# Binder variants against a cupin type-2 domain-containing protein

Target, a cupin type-2 domain-containing protein: MHLQAGNLFTTDSQRDADEQIDLLVTGQRLNVERIVSMGHTSPDGFWYDDSRAEWVVLLSGAAVLEFEEGPTRHEMHPGDYVLIEPHCRHRVAWTHEETQSVWLAIYYER

Starting minibinder: VREYITKEEVEEALREAKFDAARRIIRQLAGDREVVPVEELLEFFKEYSPPMYEAVLRLARAQ

Computed backbone of the complex, before any changes:
């Protein structure tokens, strides 16, 4: 019997060179990740473009997402989620610089 | 000096250096390719991340 359990809000506060991404579930058609950001943003000119759909919720903190074909600014507060359709190009424009933002992201094939 | 490295090799090097979001960026840069030209990675990371540029160089010079 293999039990995997944890708490999404248990983070390493001293590891902020880049966003922390933990792969929680790996399936043939689905991945679940926890992401921790603090002041991290996407590189200038870079747009994420994934063939999978992404459902992502912000659990704590604050952030702004940007979509190439709009909205050019989509604010995220705790409890907010978005469903990003396949090939909907997006980036992280801003994350709160003084508190950790914790996200749960689900990537899946439609 | 290697001209190609695998996507998995560069992702492991980035994991060891604790660049998790950069690993995702690399997955997109590489796409479905199993190997990536070293020159392509160096050009991208030259402006984005000098530490990652050096990590790719070290990987390319390894046996």
């Amino acid at each position: 019997m293999h039990l995997q359990a944890g708490n999404l809000f248990t983070t390493d506060s001293q590891r902020d060179a880049d966003e922390q991404i933990d792969l929680l579930v790996t399936g043939q058609r689905l991945n679940v990740e926890r992401i921790v950001s603090m002041g991290h943003t996407s590189p200038d000119g870079f747009w994420y473009d994934d063939s999978r759909a992404e459902w992502v919720v912000l659990l704590s903190g604050a952030a702004v997402l940007e979509f190439e074909e709009g909205p050019t600014r989509h604010e995220m507060h705790p409890g907010d989620y978005v469903l990003i359709e396949p090939h909907c190009r997006h980036r992280v424009a801003w994350t709160h610089e003084e508190t950790q933002s914790v996200w749960l992201a689900i990537y899946y094939e439609r | 000096v290697r001209e190609y490295i695998t996507k998995e090799e560069v992702e492991e090097a980035l994991r060891e250096a604790k660049f998790d979001a950069a690993r995702r960026i690399i997955r997109q840069l590489a796409g479905d390719r199993e190997v990536v030209p070293v020159e392509e990675l160096l050009e991208f990371f030259k402006e984005y991340s000098p530490p990652m540029y050096e990590a790719v160089l070290r990987l390319a010079r390894a046996q």

All structures and shifts in binding described here are computational predictions, not experimental observations.

## Helices 3 and 4 of the binder

Round 1. Binder Tyr48, in helix 3, rests against Pro43 in a target loop. What follows from changing tyrosine 48 to tryptophan?

Result: The change is predicted to be highly advantageous. Trp48 keeps the Pro43 contact and adds a hydrogen bond to the backbone of target Thr41, while binder Pro51 now meets target Ala17. The indole probably suits this loop because it offers both a broad face for the proline and an NH donor. This variant becomes the parent, the best design so far, on which the next change is made and judged.

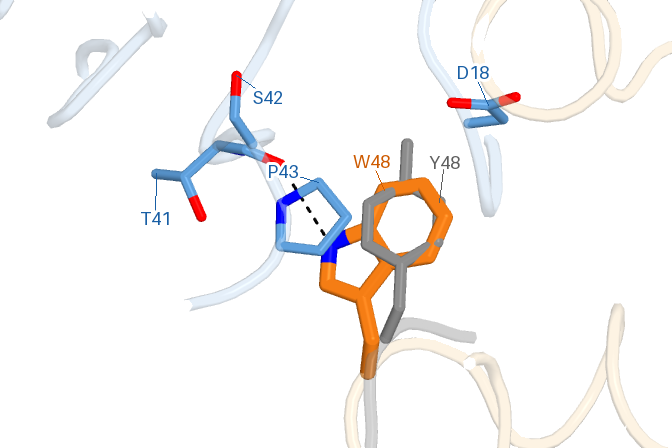
Tyrosine 48 to tryptophan, overlaid, with the old side chain in gray, the new in orange, and target Asp18, Thr41, Ser42 and Pro43 in blue. Each close-up shows one of several predicted models, with close polar atoms joined by dashes; a bond that most other predictions lack is treated as absent in the text.

Round 2. Binder Glu39, also in helix 3, makes no lasting contact with the target. Does changing glutamate 39 to arginine matter?

Result: It is predicted to be severely damaging, and the binder can no longer be placed reliably. Interface contacts do not explain this, though the charge reversal might disturb the binder's own fold. Glu39 stays.

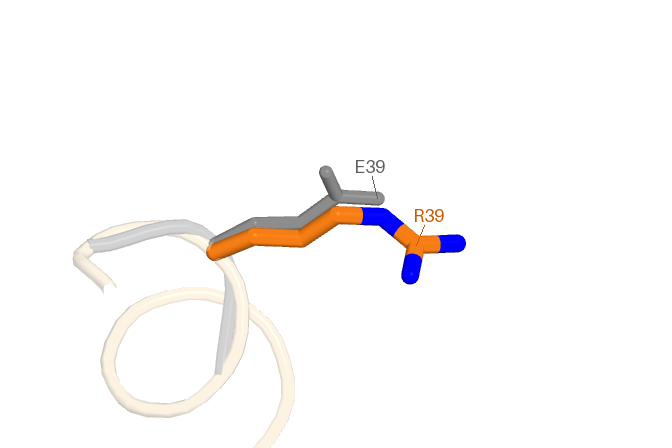
Glutamate 39 to arginine on the parent's pose, with no target residue near enough to draw.

Round 3. In helix 4, binder Met52 lies against target Asp18. What is the effect of changing methionine 52 to alanine?

Result: In this parent the change is predicted to be very damaging, leaving the binding position uncertain. Alanine is probably too short to replace methionine's packing, whether against the target or within the binder. The parent is kept.

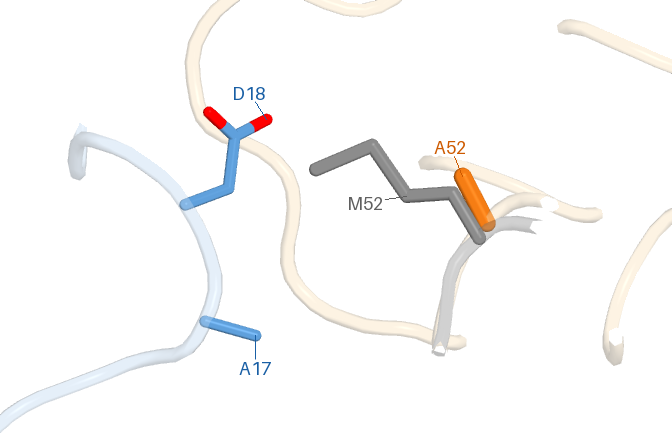
Methionine 52 to alanine, overlaid near target Ala17 and Asp18.

Round 4. Binder Trp48 covers target Pro43 and hydrogen-bonds to the Thr41 backbone. How does tryptophan 48 to glutamine fare?

Result: Glutamine is predicted to be highly damaging, and no dependable complex emerges. Its amide can donate a hydrogen bond, so the missing aromatic face is a likely cause. Trp48 remains.

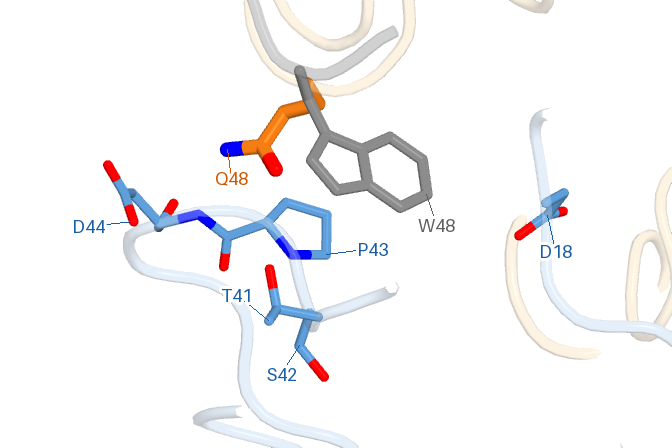
Tryptophan 48 to glutamine, overlaid beside target Asp18 and Thr41 through Asp44.

## Helix 2, the loop before it and neighboring helix 3

Round 5. Binder Ile25, in helix 2, nestles among target Pro43, Phe46 and Tyr48. What happens on changing isoleucine 25 to valine?

Result: This small change is predicted to be strongly damaging, with no clear bound arrangement. Valine is one carbon smaller and may leave this hydrophobic patch underfilled. The parent keeps Ile25.

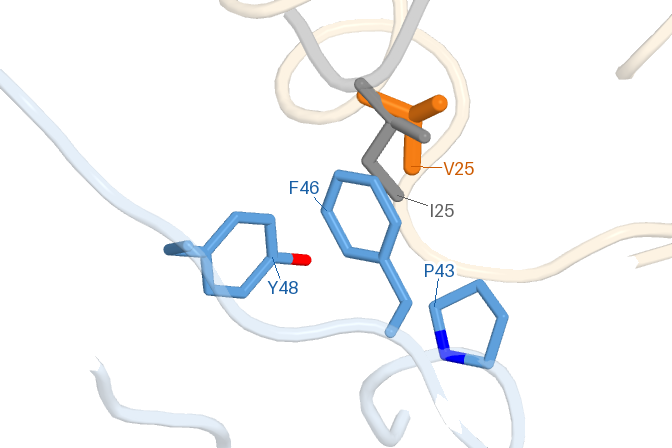
Isoleucine 25 to valine among target Pro43, Phe46 and Tyr48.

Round 6. Binder Phe19, in the loop before helix 2, leans on target Ala17 and Asp18. What does phenylalanine 19 to lysine do?

Result: Lysine is predicted to be very damaging and is dropped. The binder's placement becomes unreliable, suggesting that a flexible positive side chain cannot replace the ring's packing, even beside an aspartate.

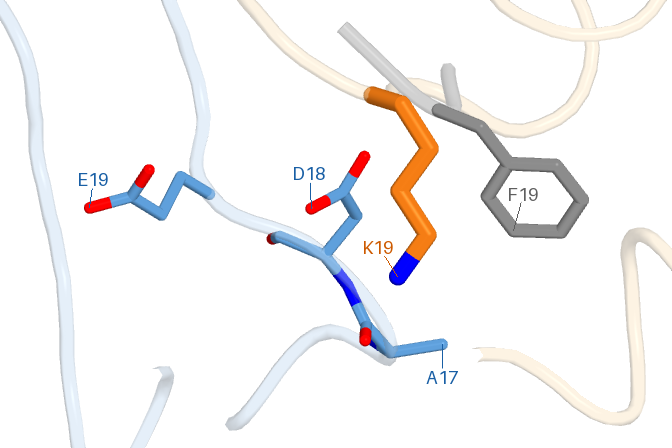
Phenylalanine 19 to lysine, overlaid by target Ala17, Asp18 and Glu19.

Round 7. From helix 3, binder Phe44 touches target Pro43 and Phe46. How does phenylalanine 44 to tryptophan compare with the parent?

Result: The swap is predicted to be severely damaging, and the complex is poorly defined. The larger ring may not fit a patch that binder Ile25 also occupies. Phe44 is retained.

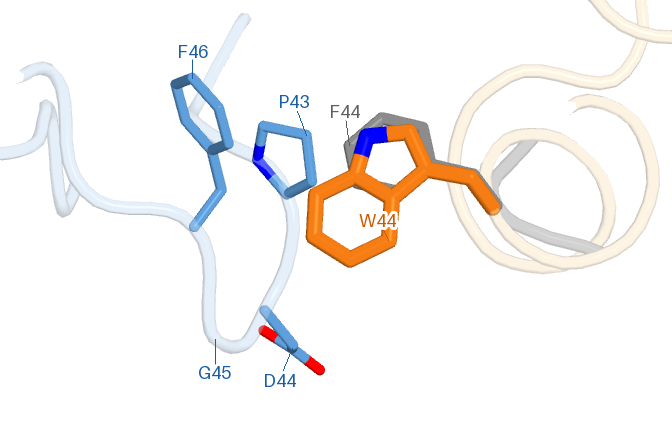
Phenylalanine 44 to tryptophan, overlaid along target Pro43 through Phe46.

Round 8. Binder Arg24 forms a salt bridge with target Glu33, hydrogen-bonds to target Tyr107 and lies against target Tyr48. What comes of changing arginine 24 to leucine?

Result: Leucine is predicted to be highly damaging, with no trustworthy placement on the target. It has neither the charge nor the hydrogen-bond donors that this polar site appears to need. Arg24 stays.

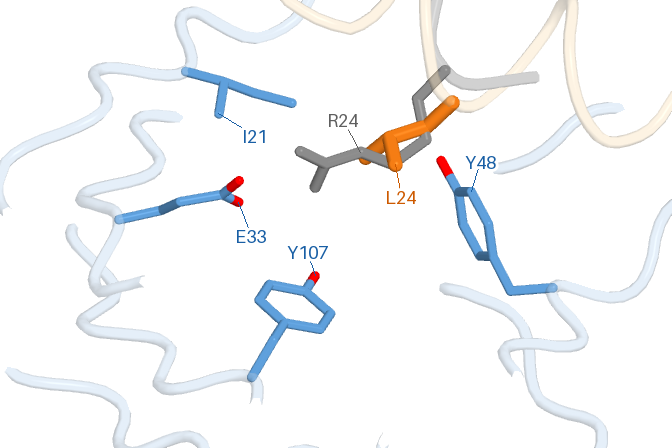
Arginine 24 to leucine, overlaid among target Ile21, Glu33, Tyr48 and Tyr107.

Round 9. Binder Trp48 engages target Pro43 and the Thr41 backbone. What about tryptophan 48 to arginine?

Result: The prediction is that arginine is strongly damaging, and its contacts cannot be assigned reliably. Although its tip is flat and donates hydrogen bonds, a charged, flexible side chain is probably a poor substitute for indole against proline. The parent stands.

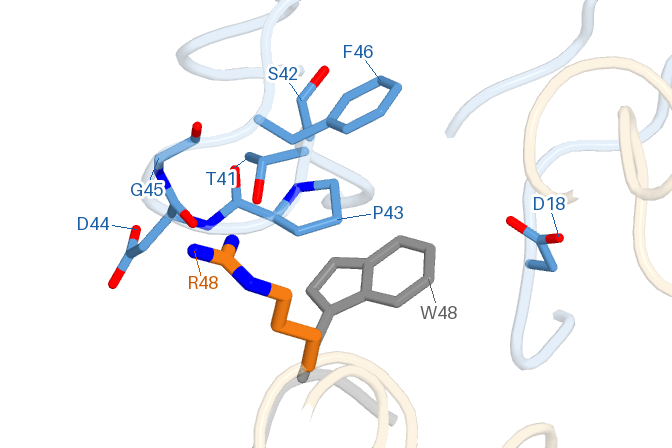
Tryptophan 48 to arginine, overlaid near target Asp18 and Thr41 through Phe46.

Round 10. Binder Ile25 contacts the rings of target Pro43, Phe46 and Tyr48. How does the design respond to isoleucine 25 to methionine?

Result: Methionine is predicted to be very damaging, leaving no convincing bound structure. Together with valine, this suggests that the patch needs isoleucine's shape as well as its hydrophobicity. Ile25 is kept.

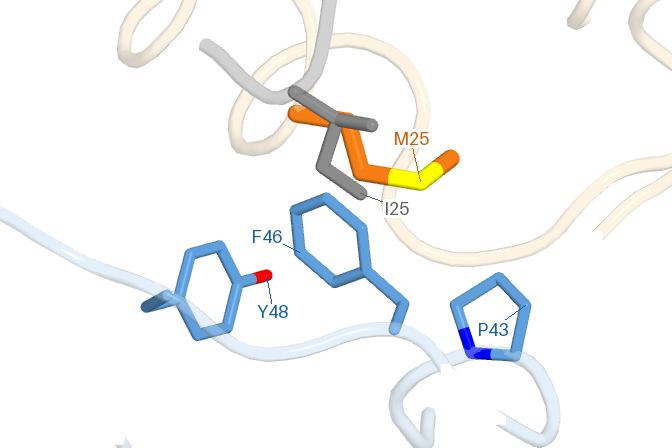
Isoleucine 25 to methionine beside target Pro43, Phe46 and Tyr48.

Round 11. Binder Asp20 hydrogen-bonds through its backbone to target Asp18, touches target Gln20 and Ile21, and hydrogen-bonds to the Ile21 backbone. What follows from aspartate 20 to methionine?

Result: This is predicted to be severely damaging, and the binder's position becomes doubtful. A short hydrogen-bond acceptor probably suits the target's exposed backbone in a way that a long nonpolar chain cannot. Asp20 remains.

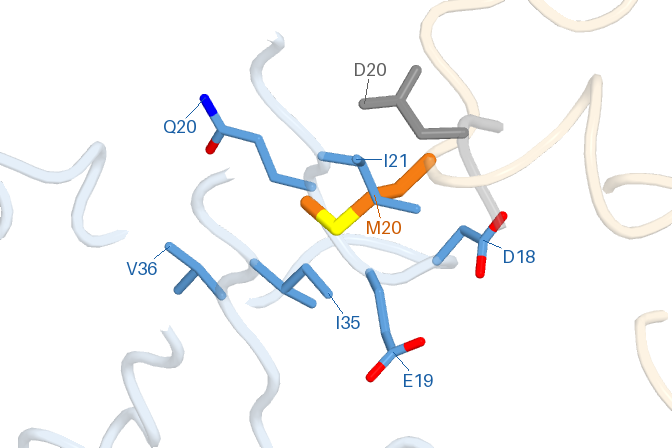
Aspartate 20 to methionine, overlaid near target Asp18 through Ile21, Ile35 and Val36.

Round 12. Binder Ile26, in helix 2, has no persistent partner on the target. What is the effect of isoleucine 26 to phenylalanine?

Result: Phenylalanine is predicted to be advantageous, and Phe26 joins Trp48 in the new parent. It makes no persistent target contact either, so direct contacts do not explain the gain. Better packing within the binder is one possibility.

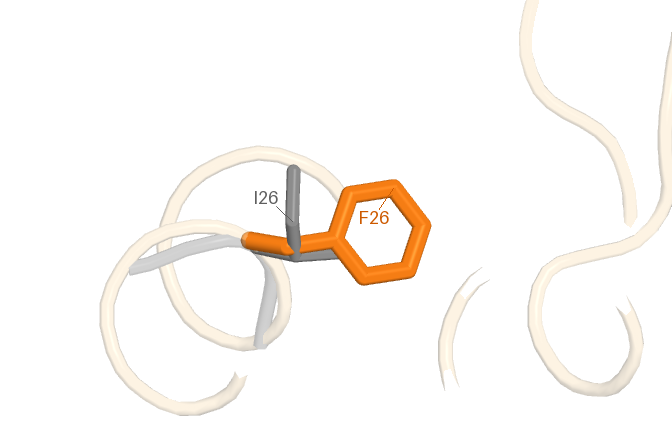
Isoleucine 26 to phenylalanine, with no target residue close enough to show.

Round 13. In this parent, binder Trp48 still meets target Pro43 and the Thr41 backbone. How does tryptophan 48 to isoleucine fare?

Result: Isoleucine is predicted to be highly damaging, with no well-defined way of binding. Hydrophobicity alone seems insufficient without a ring or a side-chain donor. Trp48 stays.

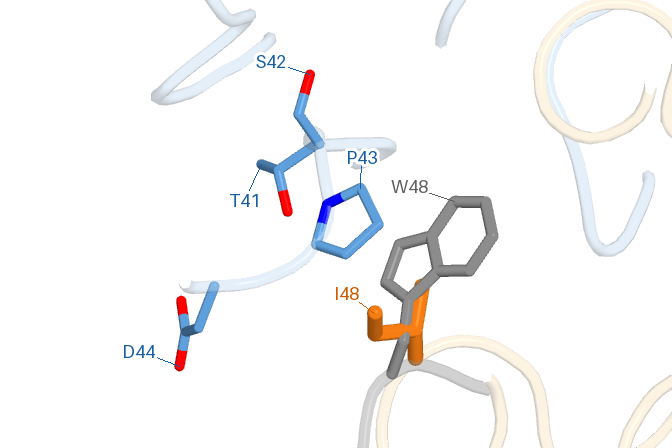
Tryptophan 48 to isoleucine, overlaid along target Thr41 through Asp44.

## Around the target's Asp18 and Pro43 loops

Round 14. Binder Met52 touches target Asp18, and the parent now carries Phe26. What does methionine 52 to alanine do in this setting?

Result: Here the change is predicted to be advantageous, and Ala52 is carried forward. It has no lasting target contact itself, but binder Ala21 gains contact with target Glu19 and binder Trp48 with target Ser42, while binder Leu29 leaves target Phe46. Only position 26 distinguishes this parent from that of round 3. Perhaps the larger Phe26 supports the fold, so that removing methionine lets the binder settle differently.

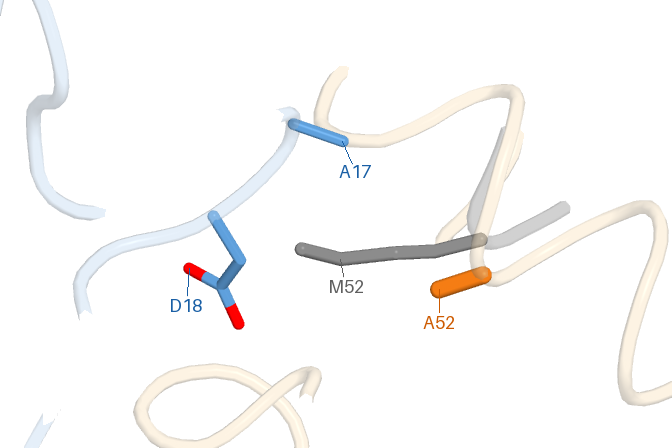
Methionine 52 to alanine next to target Ala17 and Asp18.

Round 15. Near the start of helix 2, the backbone of binder Ala22 hydrogen-bonds to target Asp18. What happens with alanine 22 to glutamine?

Result: Glutamine is predicted to be strongly damaging and is not kept. Gln22 makes a hydrogen bond to Asp18, but the backbone bonds from binder positions 20, 21 and 22 to that residue disappear. Binder Asp20 also loses touch with target Gln20. The longer side chain probably displaces Asp18 from the end of the helix.

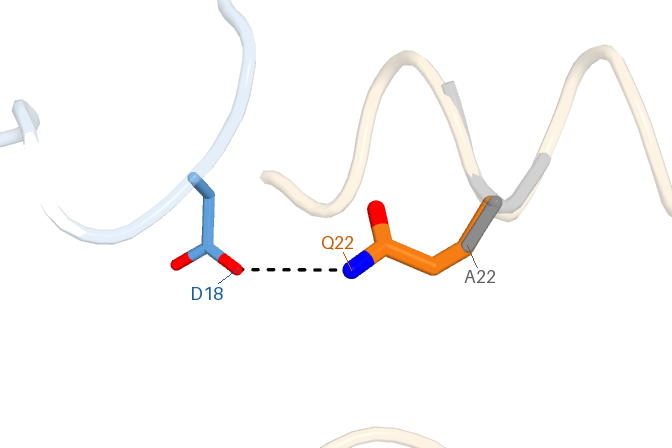
Alanine 22 to glutamine beside target Asp18.

Round 16. Given that same backbone bond from binder Ala22 to target Asp18, how does alanine 22 to leucine compare with the parent?

Result: It too is predicted to be very damaging. The backbone bond survives, and binder Phe19 and Leu29 gain contacts with target Ala17 and Phe46, respectively. However, binder Trp48 loses its hydrogen bond to target Thr41, and binder Pro51 leaves target Ala17. Bulk here seems to shift the binder out of alignment. Ala22 remains.

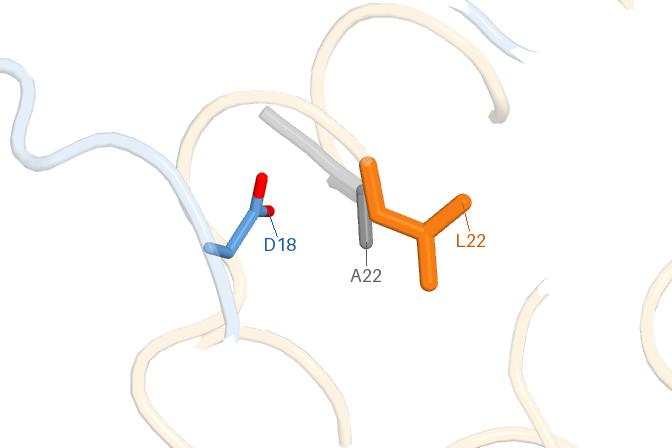
Alanine 22 to leucine next to target Asp18.

Round 17. Binder Ile25 sits against target Pro43, Phe46 and Tyr48. What comes of isoleucine 25 to tryptophan?

Result: Tryptophan is predicted to be severely damaging. It keeps those partners and adds a hydrogen bond to target Tyr48, while binder Asp20 loses contact with target Gln20. These differences hardly explain so large a penalty, but crowding would fit the narrow shape preference suggested by valine and methionine. Ile25 stays.

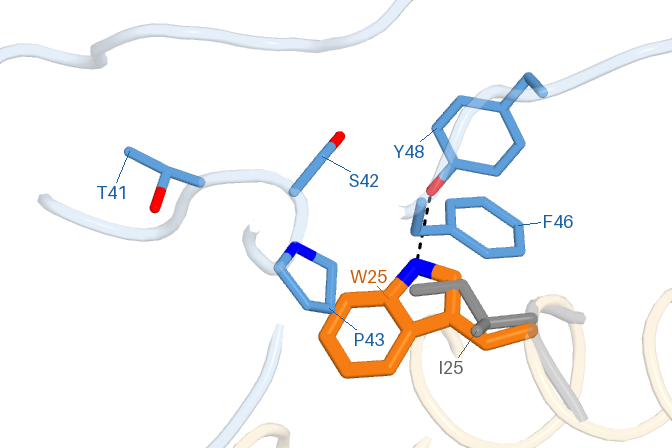
Isoleucine 25 to tryptophan among target Thr41, Ser42, Pro43, Phe46 and Tyr48.

Round 18. Binder Ala21 hydrogen-bonds through its backbone to target Asp18 and touches target Glu19. What does alanine 21 to isoleucine do?

Result: The change is predicted to be damaging, though less so than those at position 22. The isoleucine keeps alanine's contacts and also presses on target Asp18 and Ile21. Meanwhile, binder Asp20 loses its contact with target Gln20 and its bond to the target Ile21 backbone, and binder Trp48 leaves target Ser42. The added bulk may push these partners apart. Ala21 is retained.

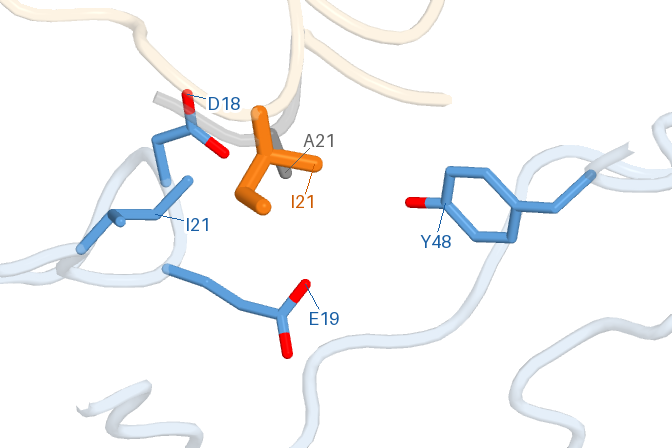
Alanine 21 to isoleucine near target Asp18, Glu19, Ile21 and Tyr48.

Round 19. Binder Trp48 lies along target Ser42 and Pro43 and hydrogen-bonds to the Thr41 backbone. What is the effect of tryptophan 48 to valine?

Result: Valine is predicted to be highly damaging. It touches only Pro43, probably because it is too short to span the loop and has no side-chain donor. The parent is unchanged.

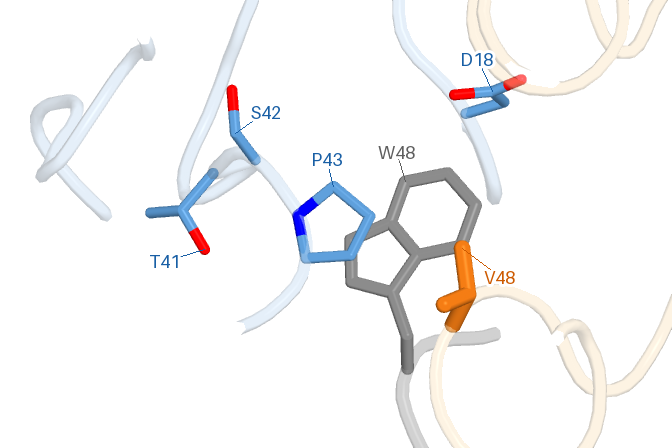
Tryptophan 48 to valine beside target Asp18, Thr41, Ser42 and Pro43.

## What the target wants from a binder

The best design comes from round 14 and combines tyrosine 48 to tryptophan, isoleucine 26 to phenylalanine and methionine 52 to alanine. Together these are predicted to be highly advantageous relative to the start, and the interface is modelled with confidence.

Best design: VREYITKEEVEEALREAKFDAARRIFRQLAGDREVVPVEELLEFFKEWSPPAYEAVLRLARAQ

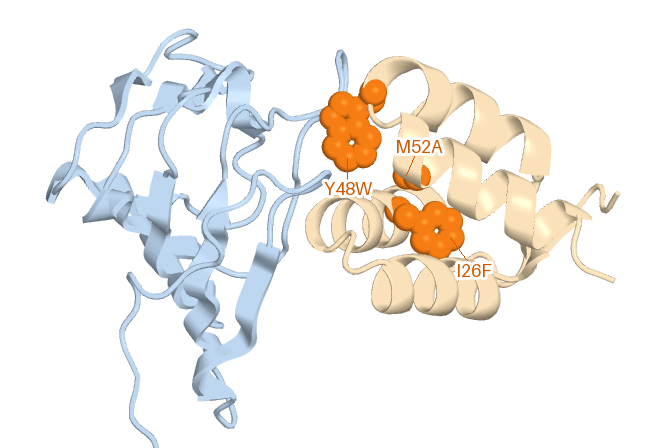
The whole final complex, with the target in pale blue, the binder in pale orange and the side chains that differ from the start as orange spheres.

At the start of helix 2, the predictions favor a binder aspartate at position 20 and alanines at 21 and 22. Their backbones hydrogen-bond to target Asp18, a pairing that suits the free NH groups at a helix's amino end. Phenylalanine is preferred over lysine at binder position 19, and position 24 favors arginine, which reaches target Glu33 and Tyr107. Binder Gln28 hydrogen-bonds to the backbone of target Trp47 and Asp49, although no round tests it.

Around target Pro43, Phe46 and Tyr48, the predictions favor closely fitted hydrophobic side chains: isoleucine at binder position 25, phenylalanine at 44 and tryptophan at 48, where the indole also bonds to the target Thr41 backbone. Away from direct contact, they favor Glu39 over arginine and Phe26 over isoleucine in the binder, with Ala52 helping only in the parent that carries Phe26.

The predictions argue against adding bulk at binder positions 21, 22 and 44, reshaping Ile25, replacing Trp48, or making Asp20 or Arg24 nonpolar. An added contact is no guarantee of better predicted binding, especially when existing hydrogen bonds are lost along the way.